# Nanobody variants against aspartate 1-decarboxylase

Our target was bacterial aspartate 1-decarboxylase, the enzyme that converts aspartate to beta-alanine. The site was a patch of strands and loops offering small side chains, exposed backbone and several charges.

The target sequence: MQKQMLGGKIHRVTVTEACIDYPGSITIDKKLMDAADILPHEKVLIANLNNGSRIESYAIPGPAGSGVICLNGGAAKHGKAGDIIIILTFVVLTAAEAKRHKPKVVYVDAENRVVRRGK

The starting binder, a 120-residue nanobody: QVQLVESGGGMVQPGGSLRLSCAASGFTLGKYYMSWVRRAPGKGPEWVSYIGRDGGWIIYADSVKGRFTISRDNAKNTLYLQMNSLKPEDTALYYCARYSTIGELPFFYWGQGTQVTVSS

Predicted starting complex, target first:
């Protein structure tokens, strides 16, 4: 039996830009991706706290330390600069693996910089 | 052909000011995230500042916050760095960098740099 488990989570990050003219994706500051163990091209779920939208996309890295969170292409129809979003990944694990699994949860400040183990 | 040409560096005493310019050619500056990066003698590159495509998202390294101002004039295809209250620690080769993704990989185009020297 396999279970879908939370892999990584970037909690309440601010959208910095939405650009409909780019290929569909979400650009994410590389430091945030690394902290949440999100690989380039990994599938992500994006939950928008401002408008309630939930979409799937894939991650592409932005400049490390820039705080960039850009909704590209079709994703840009689901948010705008200033919106607060949650970015999630999921992993498929056996029940045994799931019992020892710990998700990577990332919290940020107002500039989208990683904060230490905040709540 | 993509080109970035930095200028405005020089020698200045501590507390002085300089304004760096980066002239872009071969591409539309307004379509790209831009940054200033510096390399001090004997050190690796340090990101100084980052600016979003329309100028709406700006981040500074803590070491320069309050003293440096990044700006862009997309109509003139030019990026700027105003440096005030300069310190000896700001001595470095300053590069204008364009962030890009060629294919799916991150890539930076760099200029040749302009030297800033802060000394008595």
């Amino acid at each position: 039996m396999q279970k879908q488990m939370l892999g990584g989570k970037i909690h309440r990050v601010t959208v910095t830009e939405a650009c409909i003219d780019y290929p569909g994706s979400i650009t994410i500051d590389k430091k945030l991706m690394d902290a949440a163990d999100i690989l380039p091209h990994e599938k992500v779920l994006i939950a928008n706290l401002n408008n309630g939208s939930r979409i799937e996309s894939y991650a592409i890295p932005g400049p490390a330390g820039s705080g960039v969170i850009c909704l590209n292409g079709g994703a840009a129809k689901h948010g705008k600069a200033g919106d607060i979003i949650i970015i999630l990944t999921f992993v498929v694990l056996t029940a045994a693996e799931a019992k020892r699994h710990k998700p990577k949860v990332v919290y940020v400040d107002a500039e989208n910089r990683v904060v230490r183990r905040g709540k | 052909q993509v080109q970035l040409v930095e200028s405005g560096g020089g020698m200045v005493q501590p507390g002085g000011s300089l304004r760096l310019s980066c002239a872009a050619s071969g591409f539309t500056l307004g379509k790209y995230y831009m940054s200033w990066v510096r390399r001090a003698p004997g050190k690796g590159p340090e990101w100084v500042s980052y600016i979003g495509r329309d100028g709406g998202w700006i981040i500074y390294a803590d070491s320069v916050k309050g003293r440096f101002t990044i700006s862009r004039d997309n109509a003139k295809n030019t990026l700027y760095l105003q440096m005030n209250s300069l310190k000896p620690e700001d001595t470095a080769l300053y590069y204008c960098a364009r962030y890009s993704t060629i294919g799916e990989l991150p890539f930076f185009y760099w200029g040749q740099g302009t030297q800033v020297t802060v000394s008595s």

Numbering ran sequentially along each chain, without an antibody scheme. All structures and binding outcomes were computed, and none was measured.

At the outset, the binder's three CDR loops lay around the target's stretch from Pro61 to Val68, reaching out to Glu17, Tyr22 and His41. The binder's framework residues Asp62 and Lys65 formed salt bridges with target Arg113 and Glu111. Each round mutated the best binder so far, which we'll call the parent.

## Round 1: glutamate 104 to asparagine

In CDR3, Glu104 lay against target His41 and hydrogen-bonded to it. With asparagine in its place, binding was presumably maintained, and the parent stayed. Asn104 kept both interactions, suggesting that this contact did not require a negative charge.

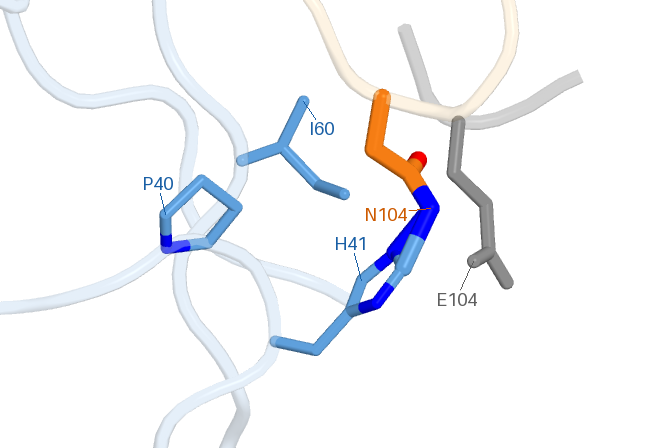
Glutamate 104 to asparagine, with the old side chain gray, the new one orange, and target Pro40, His41 and Ile60 blue. Only one of the repeated predictions is pictured each time, with dashes for its possible hydrogen bonds; only those that persist from model to model count as bonds in the text.

## Round 2: tryptophan 57 to threonine, threonine 101 to leucine

Trp57 in CDR2 covered target Thr16, Glu111 and Asn112 and hydrogen-bonded to the Ser66 backbone. Thr101 in CDR3 grazed target Pro61. Threonine at 57 with leucine at 101 likely disfavored complex formation strongly. No reliable pose emerged. Losing the broad indole ring was a plausible cause, but this round could not separate the mutations.

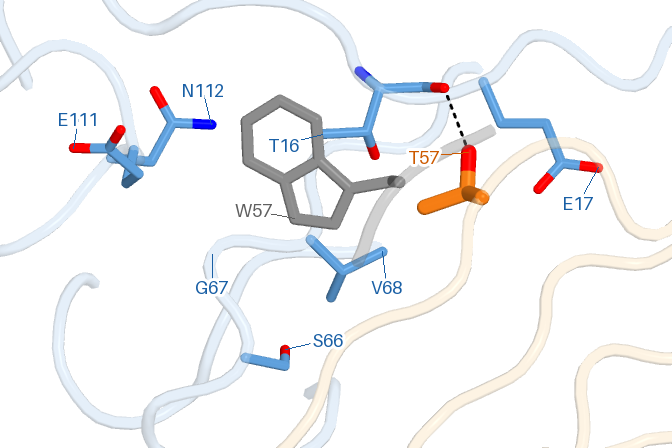
Tryptophan 57 to threonine, near target Thr16, Ser66, Glu111 and Asn112.

## Round 3: tyrosine 33 to histidine, tyrosine 50 to glutamate

Let's talk about histidine at 33 and glutamate at 50. Tyr33 in CDR1 had touched target Glu17 and Val68, and Tyr50 in CDR2 target Pro63 and Ser66. The pair badly hurt predicted binding. The binder could not be placed with confidence, perhaps because smaller, more polar side chains suited the proline and valine surfaces poorly.

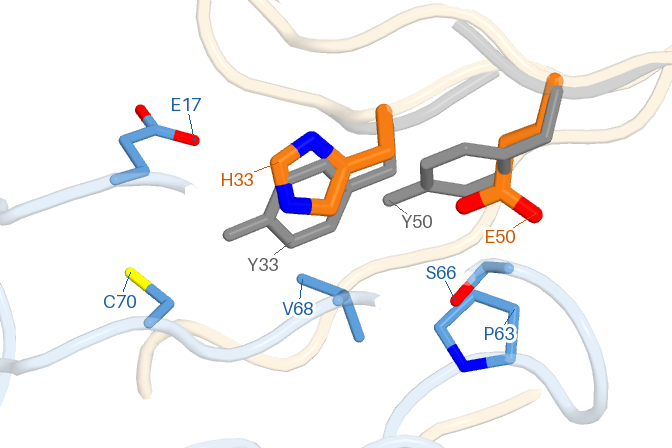
Tyrosine 33 to histidine and tyrosine 50 to glutamate, overlaid on the parent's pose near target Glu17, Pro63, Ser66 and Val68.

## Round 4: arginine 53 to tyrosine

Arg53 in CDR2 formed a salt bridge with target Glu17 and lay along Cys19 and Tyr22. In the tyrosine variant, predicted recognition of the target was far poorer than in the parent. There was no dependable pose to inspect, but a neutral ring cannot form that salt bridge, which probably mattered.

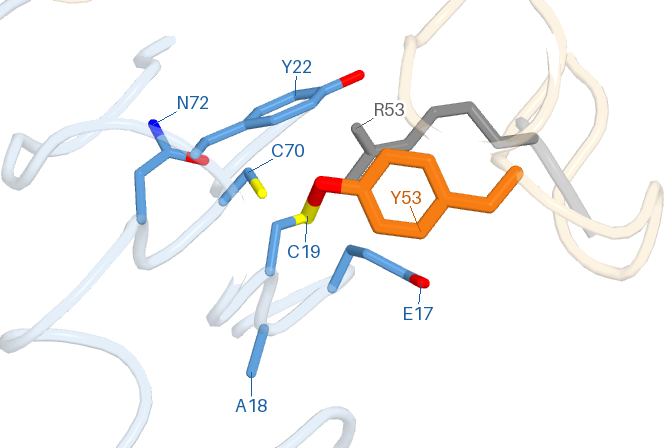
Arginine 53 to tyrosine, near target Glu17, Cys19 and Tyr22.

## Round 5: tyrosine 50 to asparagine

The binder's Tyr50 rested on target Pro63 and Ser66. Against the parent, asparagine here likely lost on binding. Its pose was uncertain. Aromatic rings stack well on proline, and a short amide presumably could not supply that surface.

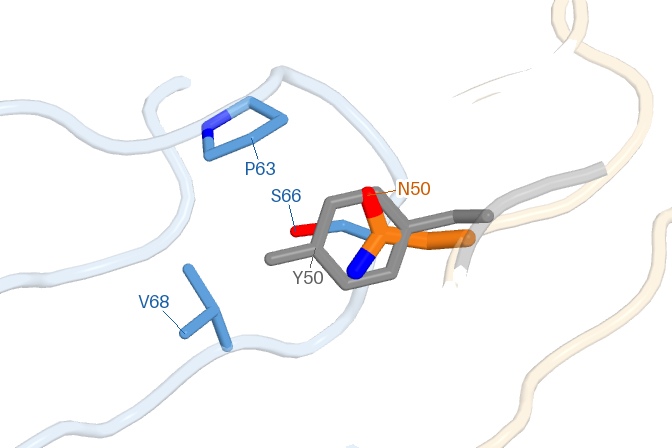
Tyrosine 50 to asparagine, near target Pro63, Ser66 and Val68.

## Round 6: tyrosine 99 to phenylalanine, glutamate 104 to aspartate

Tyr99 in CDR3 hydrogen-bonded to the target's Pro61 backbone and covered Gly62 and Pro63, while Glu104 engaged target His41. After the change to phenylalanine and aspartate, the binder likely bound about as before, so the starting design remained the parent.

Phe99 lost the hydrogen bond but kept the packing and added target Thr27. Asp104 moved to target Tyr58 and Ile60, and the binder's Arg53 left target Cys19. The ring at 99 seemed more important than its hydroxyl, though the mutations could have offset each other.

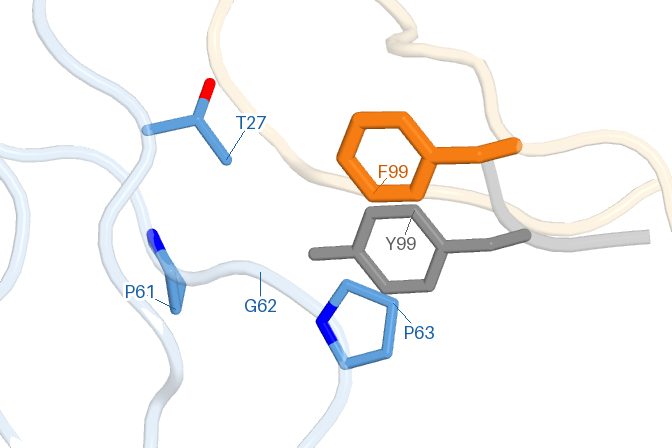
Tyrosine 99 to phenylalanine, near target Thr27, Pro61, Gly62 and Pro63.

## Round 7: glycine 52 to threonine, glutamate 104 to aspartate

Gly52 in CDR2 had no consistent partner, and Glu104 bonded to target His41. With threonine and aspartate applied, binding was presumably enhanced, and this variant became the parent.

Thr52 met target Glu17, and Asp104 sat against target Pro40 and His41. The binder's Tyr33 gained target Pro63 as its Phe108 lost hold there, and its Tyr50 reached target Gly65 and hydrogen-bonded to the Ala64 backbone. The pair may have seated those tyrosines better, but neither mutation could take the credit alone.

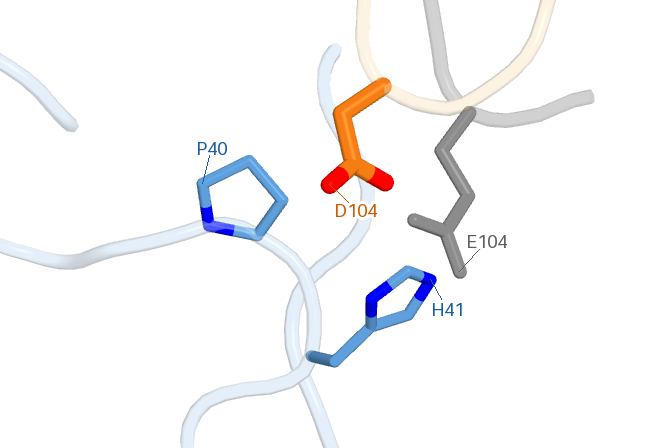
Glutamate 104 to aspartate, near target Pro40 and His41, with the old binder overlaid on the new pose.

## Round 8: tryptophan 57 to threonine

The binder's Trp57 now spanned target Thr14, Thr16, Gly67, Glu111 and Asn112, still bonding to the Ser66 backbone. Threonine here likely disfavored complex formation by a wide margin. No trustworthy pose remained. So small a side chain probably could not bridge a strand and two loops as the indole had.

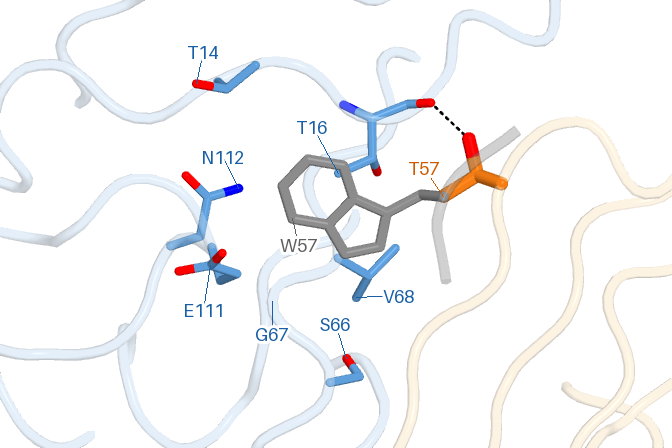
Tryptophan 57 to threonine, near target Thr14, Thr16, Ser66, Gly67, Glu111 and Asn112.

## Round 9: threonine 101 to leucine

Let's talk about leucine at 101, where the binder's threonine only brushed target Pro61. It helped predicted binding and was carried forward. Leu101 settled onto that proline, and the added nonpolar contact apparently outweighed a lost hydrogen bond between the binder's Lys31 backbone and target Tyr22. Although the parents differed, this also pointed to Thr57 as the trouble in round 2.

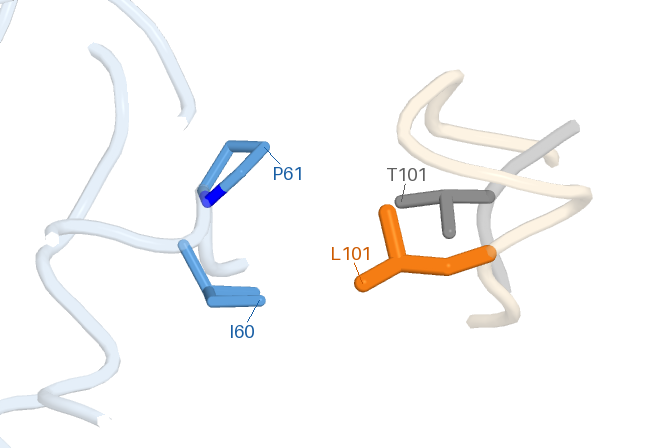
Threonine 101 to leucine, near target Ile60 and Pro61.

## Round 10: isoleucine 59 to valine, phenylalanine 108 to tyrosine

Ile59 in CDR2 leaned on target Glu111, and Phe108 in CDR3 skimmed target Pro63. In the valine and tyrosine variant, predicted recognition improved, making it the new parent. Both new side chains made only glancing contacts, while the binder's Tyr50 gained packing against target Ala64. These small changes did not clearly explain the gain or assign it to either mutation.

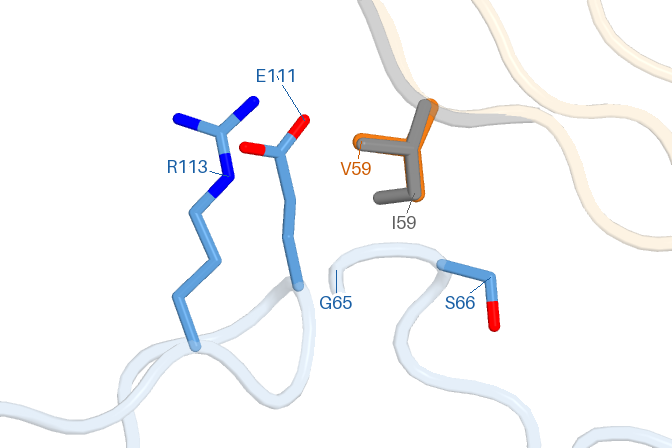
Isoleucine 59 to valine, near target Gly65, Ser66, Glu111 and Arg113.

## Round 11: tyrosine 33 to serine

By now the binder's Tyr33 hydrogen-bonded to target Glu17 and pressed against it, Pro63 and Val68. Against the parent, serine likely lost heavily on binding. Ser33 kept the hydrogen bond but none of the packing. The pose shifted, taking the binder's Tyr50 off target Ala64 and Gly65, so the ring at 33 seemed to help position the wider interface.

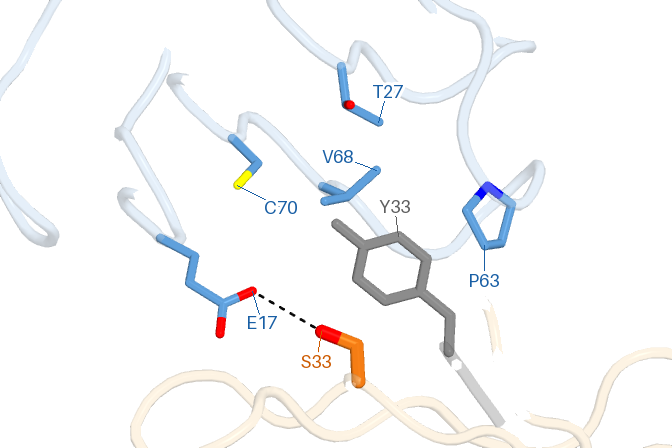
Tyrosine 33 to serine, near target Glu17, Pro63 and Val68.

## Round 12: tryptophan 57 to methionine, valine 59 to leucine

The binder's Trp57 contacted target Thr14, Thr16, Ser66, Glu111 and Asn112, while Val59 just reached target Gly65, Ser66 and Glu111. After the change to methionine and leucine, the binder likely bound far more loosely. Its placement was unresolved. Flexible methionine may have been a poor substitute for a flat, hydrogen-bonding ring, though Leu59 could have contributed.

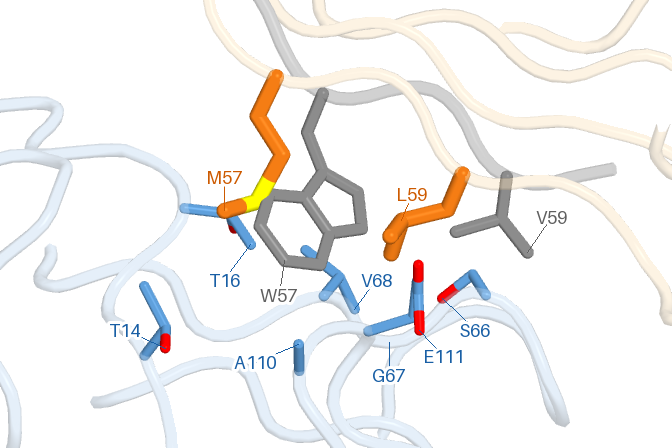
Tryptophan 57 to methionine and valine 59 to leucine, near target Thr14, Thr16, Ser66 and Glu111.

## Round 13: tyrosine 33 to leucine

The parent's Tyr33 linked target Glu17, Pro63 and Val68. With leucine applied, binding was presumably much reduced. Leu33 retained only target Val68, and the binder's Tyr50 lost packing on target Ala64 and Gly65. New contacts from the binder's Lys31 and Arg53 did not compensate. Hydrophobicity alone appeared insufficient at 33.

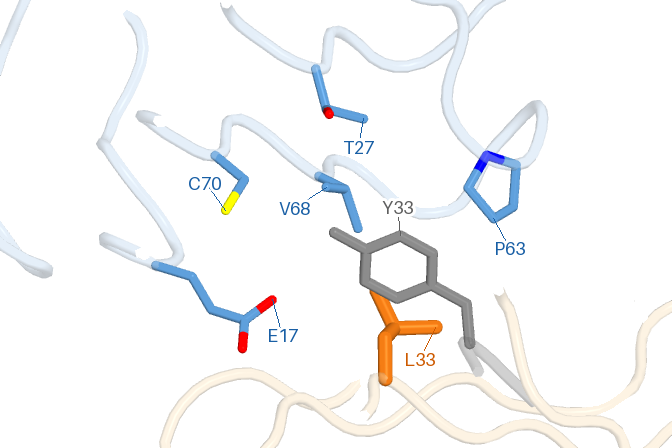
Tyrosine 33 to leucine, near target Glu17, Pro63 and Val68.

## Round 14: tyrosine 99 to serine

The binder's Tyr99 lay over target Gly62 and Pro63 and bonded to the Pro61 backbone. Serine here likely disfavored complex formation severely. In a shifted pose, Ser99 merely grazed target Tyr22, and the binder's Tyr33 and Tyr50 both lost their hydrogen bonds. The missing ring had probably braced the binder against this stretch of backbone.

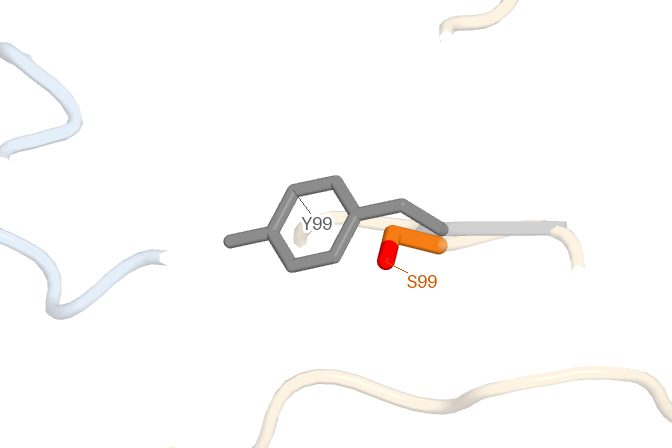
Tyrosine 99 to serine, with the old binder overlaid on the new pose and no target residue near enough to draw.

## Round 15: tyrosine 33 to leucine, leucine 101 to isoleucine

Let's talk about leucine at 33 with isoleucine at 101. Tyr33 had held target Glu17, Pro63 and Val68, and Leu101 target Pro61. The pair greatly hurt predicted binding. Leu33 again kept only target Val68, while Ile101 moved to target Tyr22, Pro23 and Ile60. Given round 13, losing the tyrosine was probably enough to explain this.

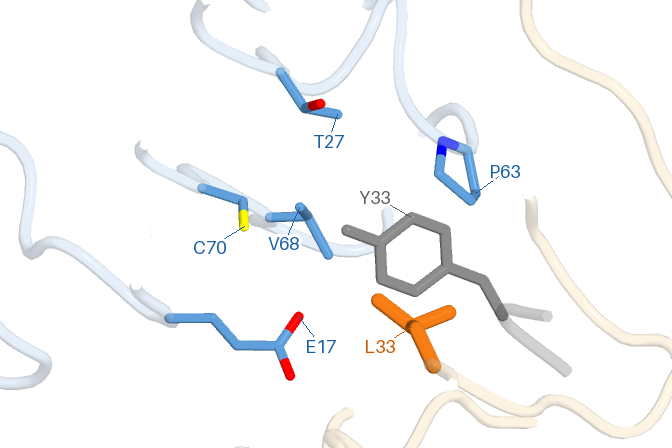
Tyrosine 33 to leucine, near target Glu17, Thr27, Pro63, Val68 and Cys70.

## Round 16: threonine 52 to glutamine

The binder's Thr52 sat against target Glu17. Compared with the parent, glutamine likely lost on binding. Gln52 added hydrogen bonds to the backbone and side chain of target Thr16, but the binder's Tyr33 lost its bond to target Glu17, and its Tyr50 lost packing on target Ala64. The longer side chain may have gained contacts at its neighbors' expense.

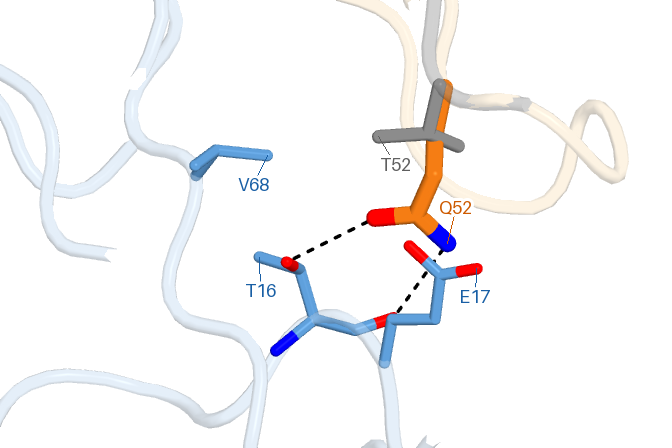
Threonine 52 to glutamine, near target Thr16, Glu17 and Val68.

## Round 17: tyrosine 50 to lysine, aspartate 104 to glutamate

The binder's Tyr50 lined the target loop from Pro63 to Ser66, and Asp104 touched target Pro40 and His41. Against the parent, lysine and glutamate likely lost on binding by a large margin. Lys50 kept only target Ser66, and Glu104 found no steady partner. Losing the ring plausibly uncovered the loop, though the mutations' shares were unknown.

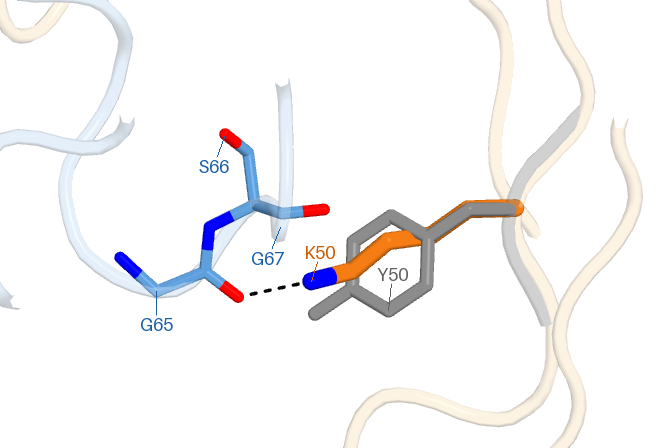
Tyrosine 50 to lysine, near target Gly65, Ser66 and Gly67, with the old binder overlaid on the new pose.

## Round 18: valine 59 to threonine, tyrosine 99 to glutamine

The binder's Val59 brushed target Gly65, Ser66 and Glu111, and Tyr99 engaged target Pro61 through Pro63. After the change to threonine and glutamine, the binder likely bound much more loosely. Thr59 hydrogen-bonded to the target's Ser66 backbone. Gln99 preserved the bond to target Pro61 but lost the packing, and the pose moved. Together with rounds 6 and 14, this suggested that the ring mattered more than the bond.

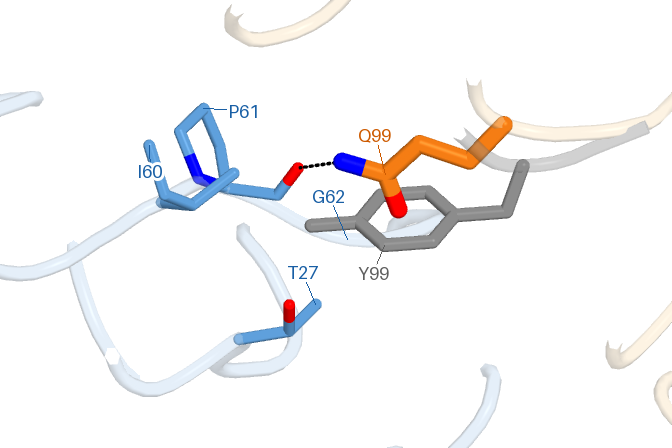
Tyrosine 99 to glutamine, near target Thr27, Pro61 and Gly62, with the old binder overlaid on the new pose.

## Round 19: tyrosine 50 to serine, valine 59 to methionine

The binder's Tyr50 covered target Pro63 through Ser66 and bonded to the Ala64 backbone, while Val59 skimmed target Gly65, Ser66 and Glu111. With serine and methionine applied, binding was presumably reduced sharply. Ser50 scarcely reached the loop, and the binder's Tyr33 lost its hydrogen bond. Met59 lay against target Ser66, Glu111 and Arg113, which apparently could not make up for those losses.

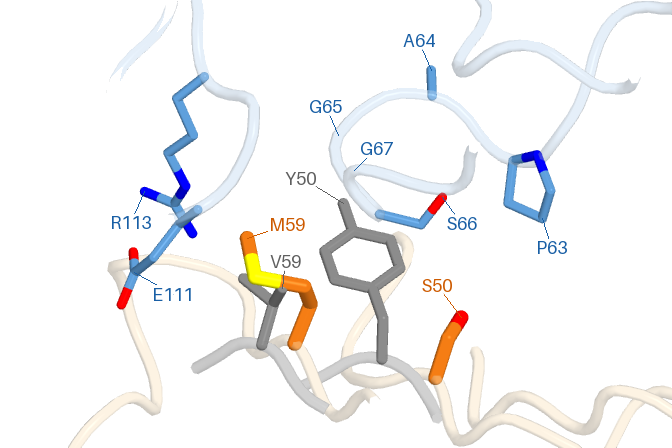
Tyrosine 50 to serine and valine 59 to methionine, near target Pro63, Ala64, Ser66, Glu111 and Arg113.

## What the predictions favored

The best design came from round 10 and was predicted to bind far better than the start, with a confidently modelled interface. It carried glycine 52 to threonine, isoleucine 59 to valine, threonine 101 to leucine, glutamate 104 to aspartate and phenylalanine 108 to tyrosine.

Its sequence: QVQLVESGGGMVQPGGSLRLSCAASGFTLGKYYMSWVRRAPGKGPEWVSYITRDGGWIVYADSVKGRFTISRDNAKNTLYLQMNSLKPEDTALYYCARYSLIGDLPFYYWGQGTQVTVSS

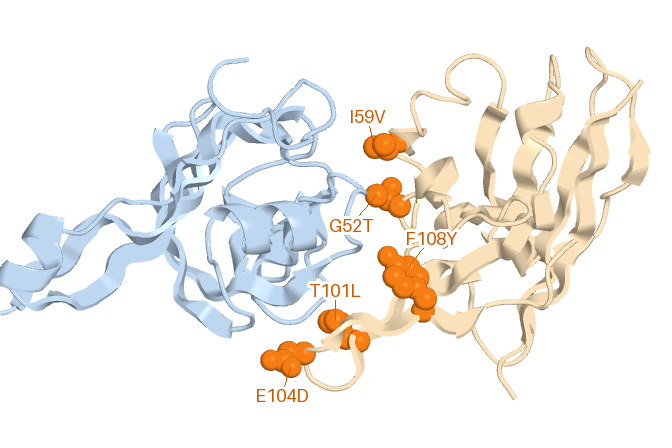
The whole final complex, with the target pale blue, the binder pale orange and the side chains that differ from the start as orange spheres.

So what did this target want? The predictions favored aromatic rings around its exposed stretch from Pro61 to Val68: tyrosines at binder positions 33, 50 and 99, and tryptophan at 57. Each combined broad packing with a hydrogen bond, although phenylalanine at 99 was tolerated in one pair. They also favored arginine at 53, opposite target Glu17. The framework salt bridges persisted but were never tested.

Around that core, the predictions favored leucine at 101 against target Pro61. Compact Thr52 with Asp104, and Val59 with Tyr108, were favored as pairs, and position 104 accepted several polar side chains. They argued against lengthening 52 to glutamine, giving up the arginine at 53 and, most consistently, trading the core rings for small or flexible side chains, even ones that kept a hydrogen bond.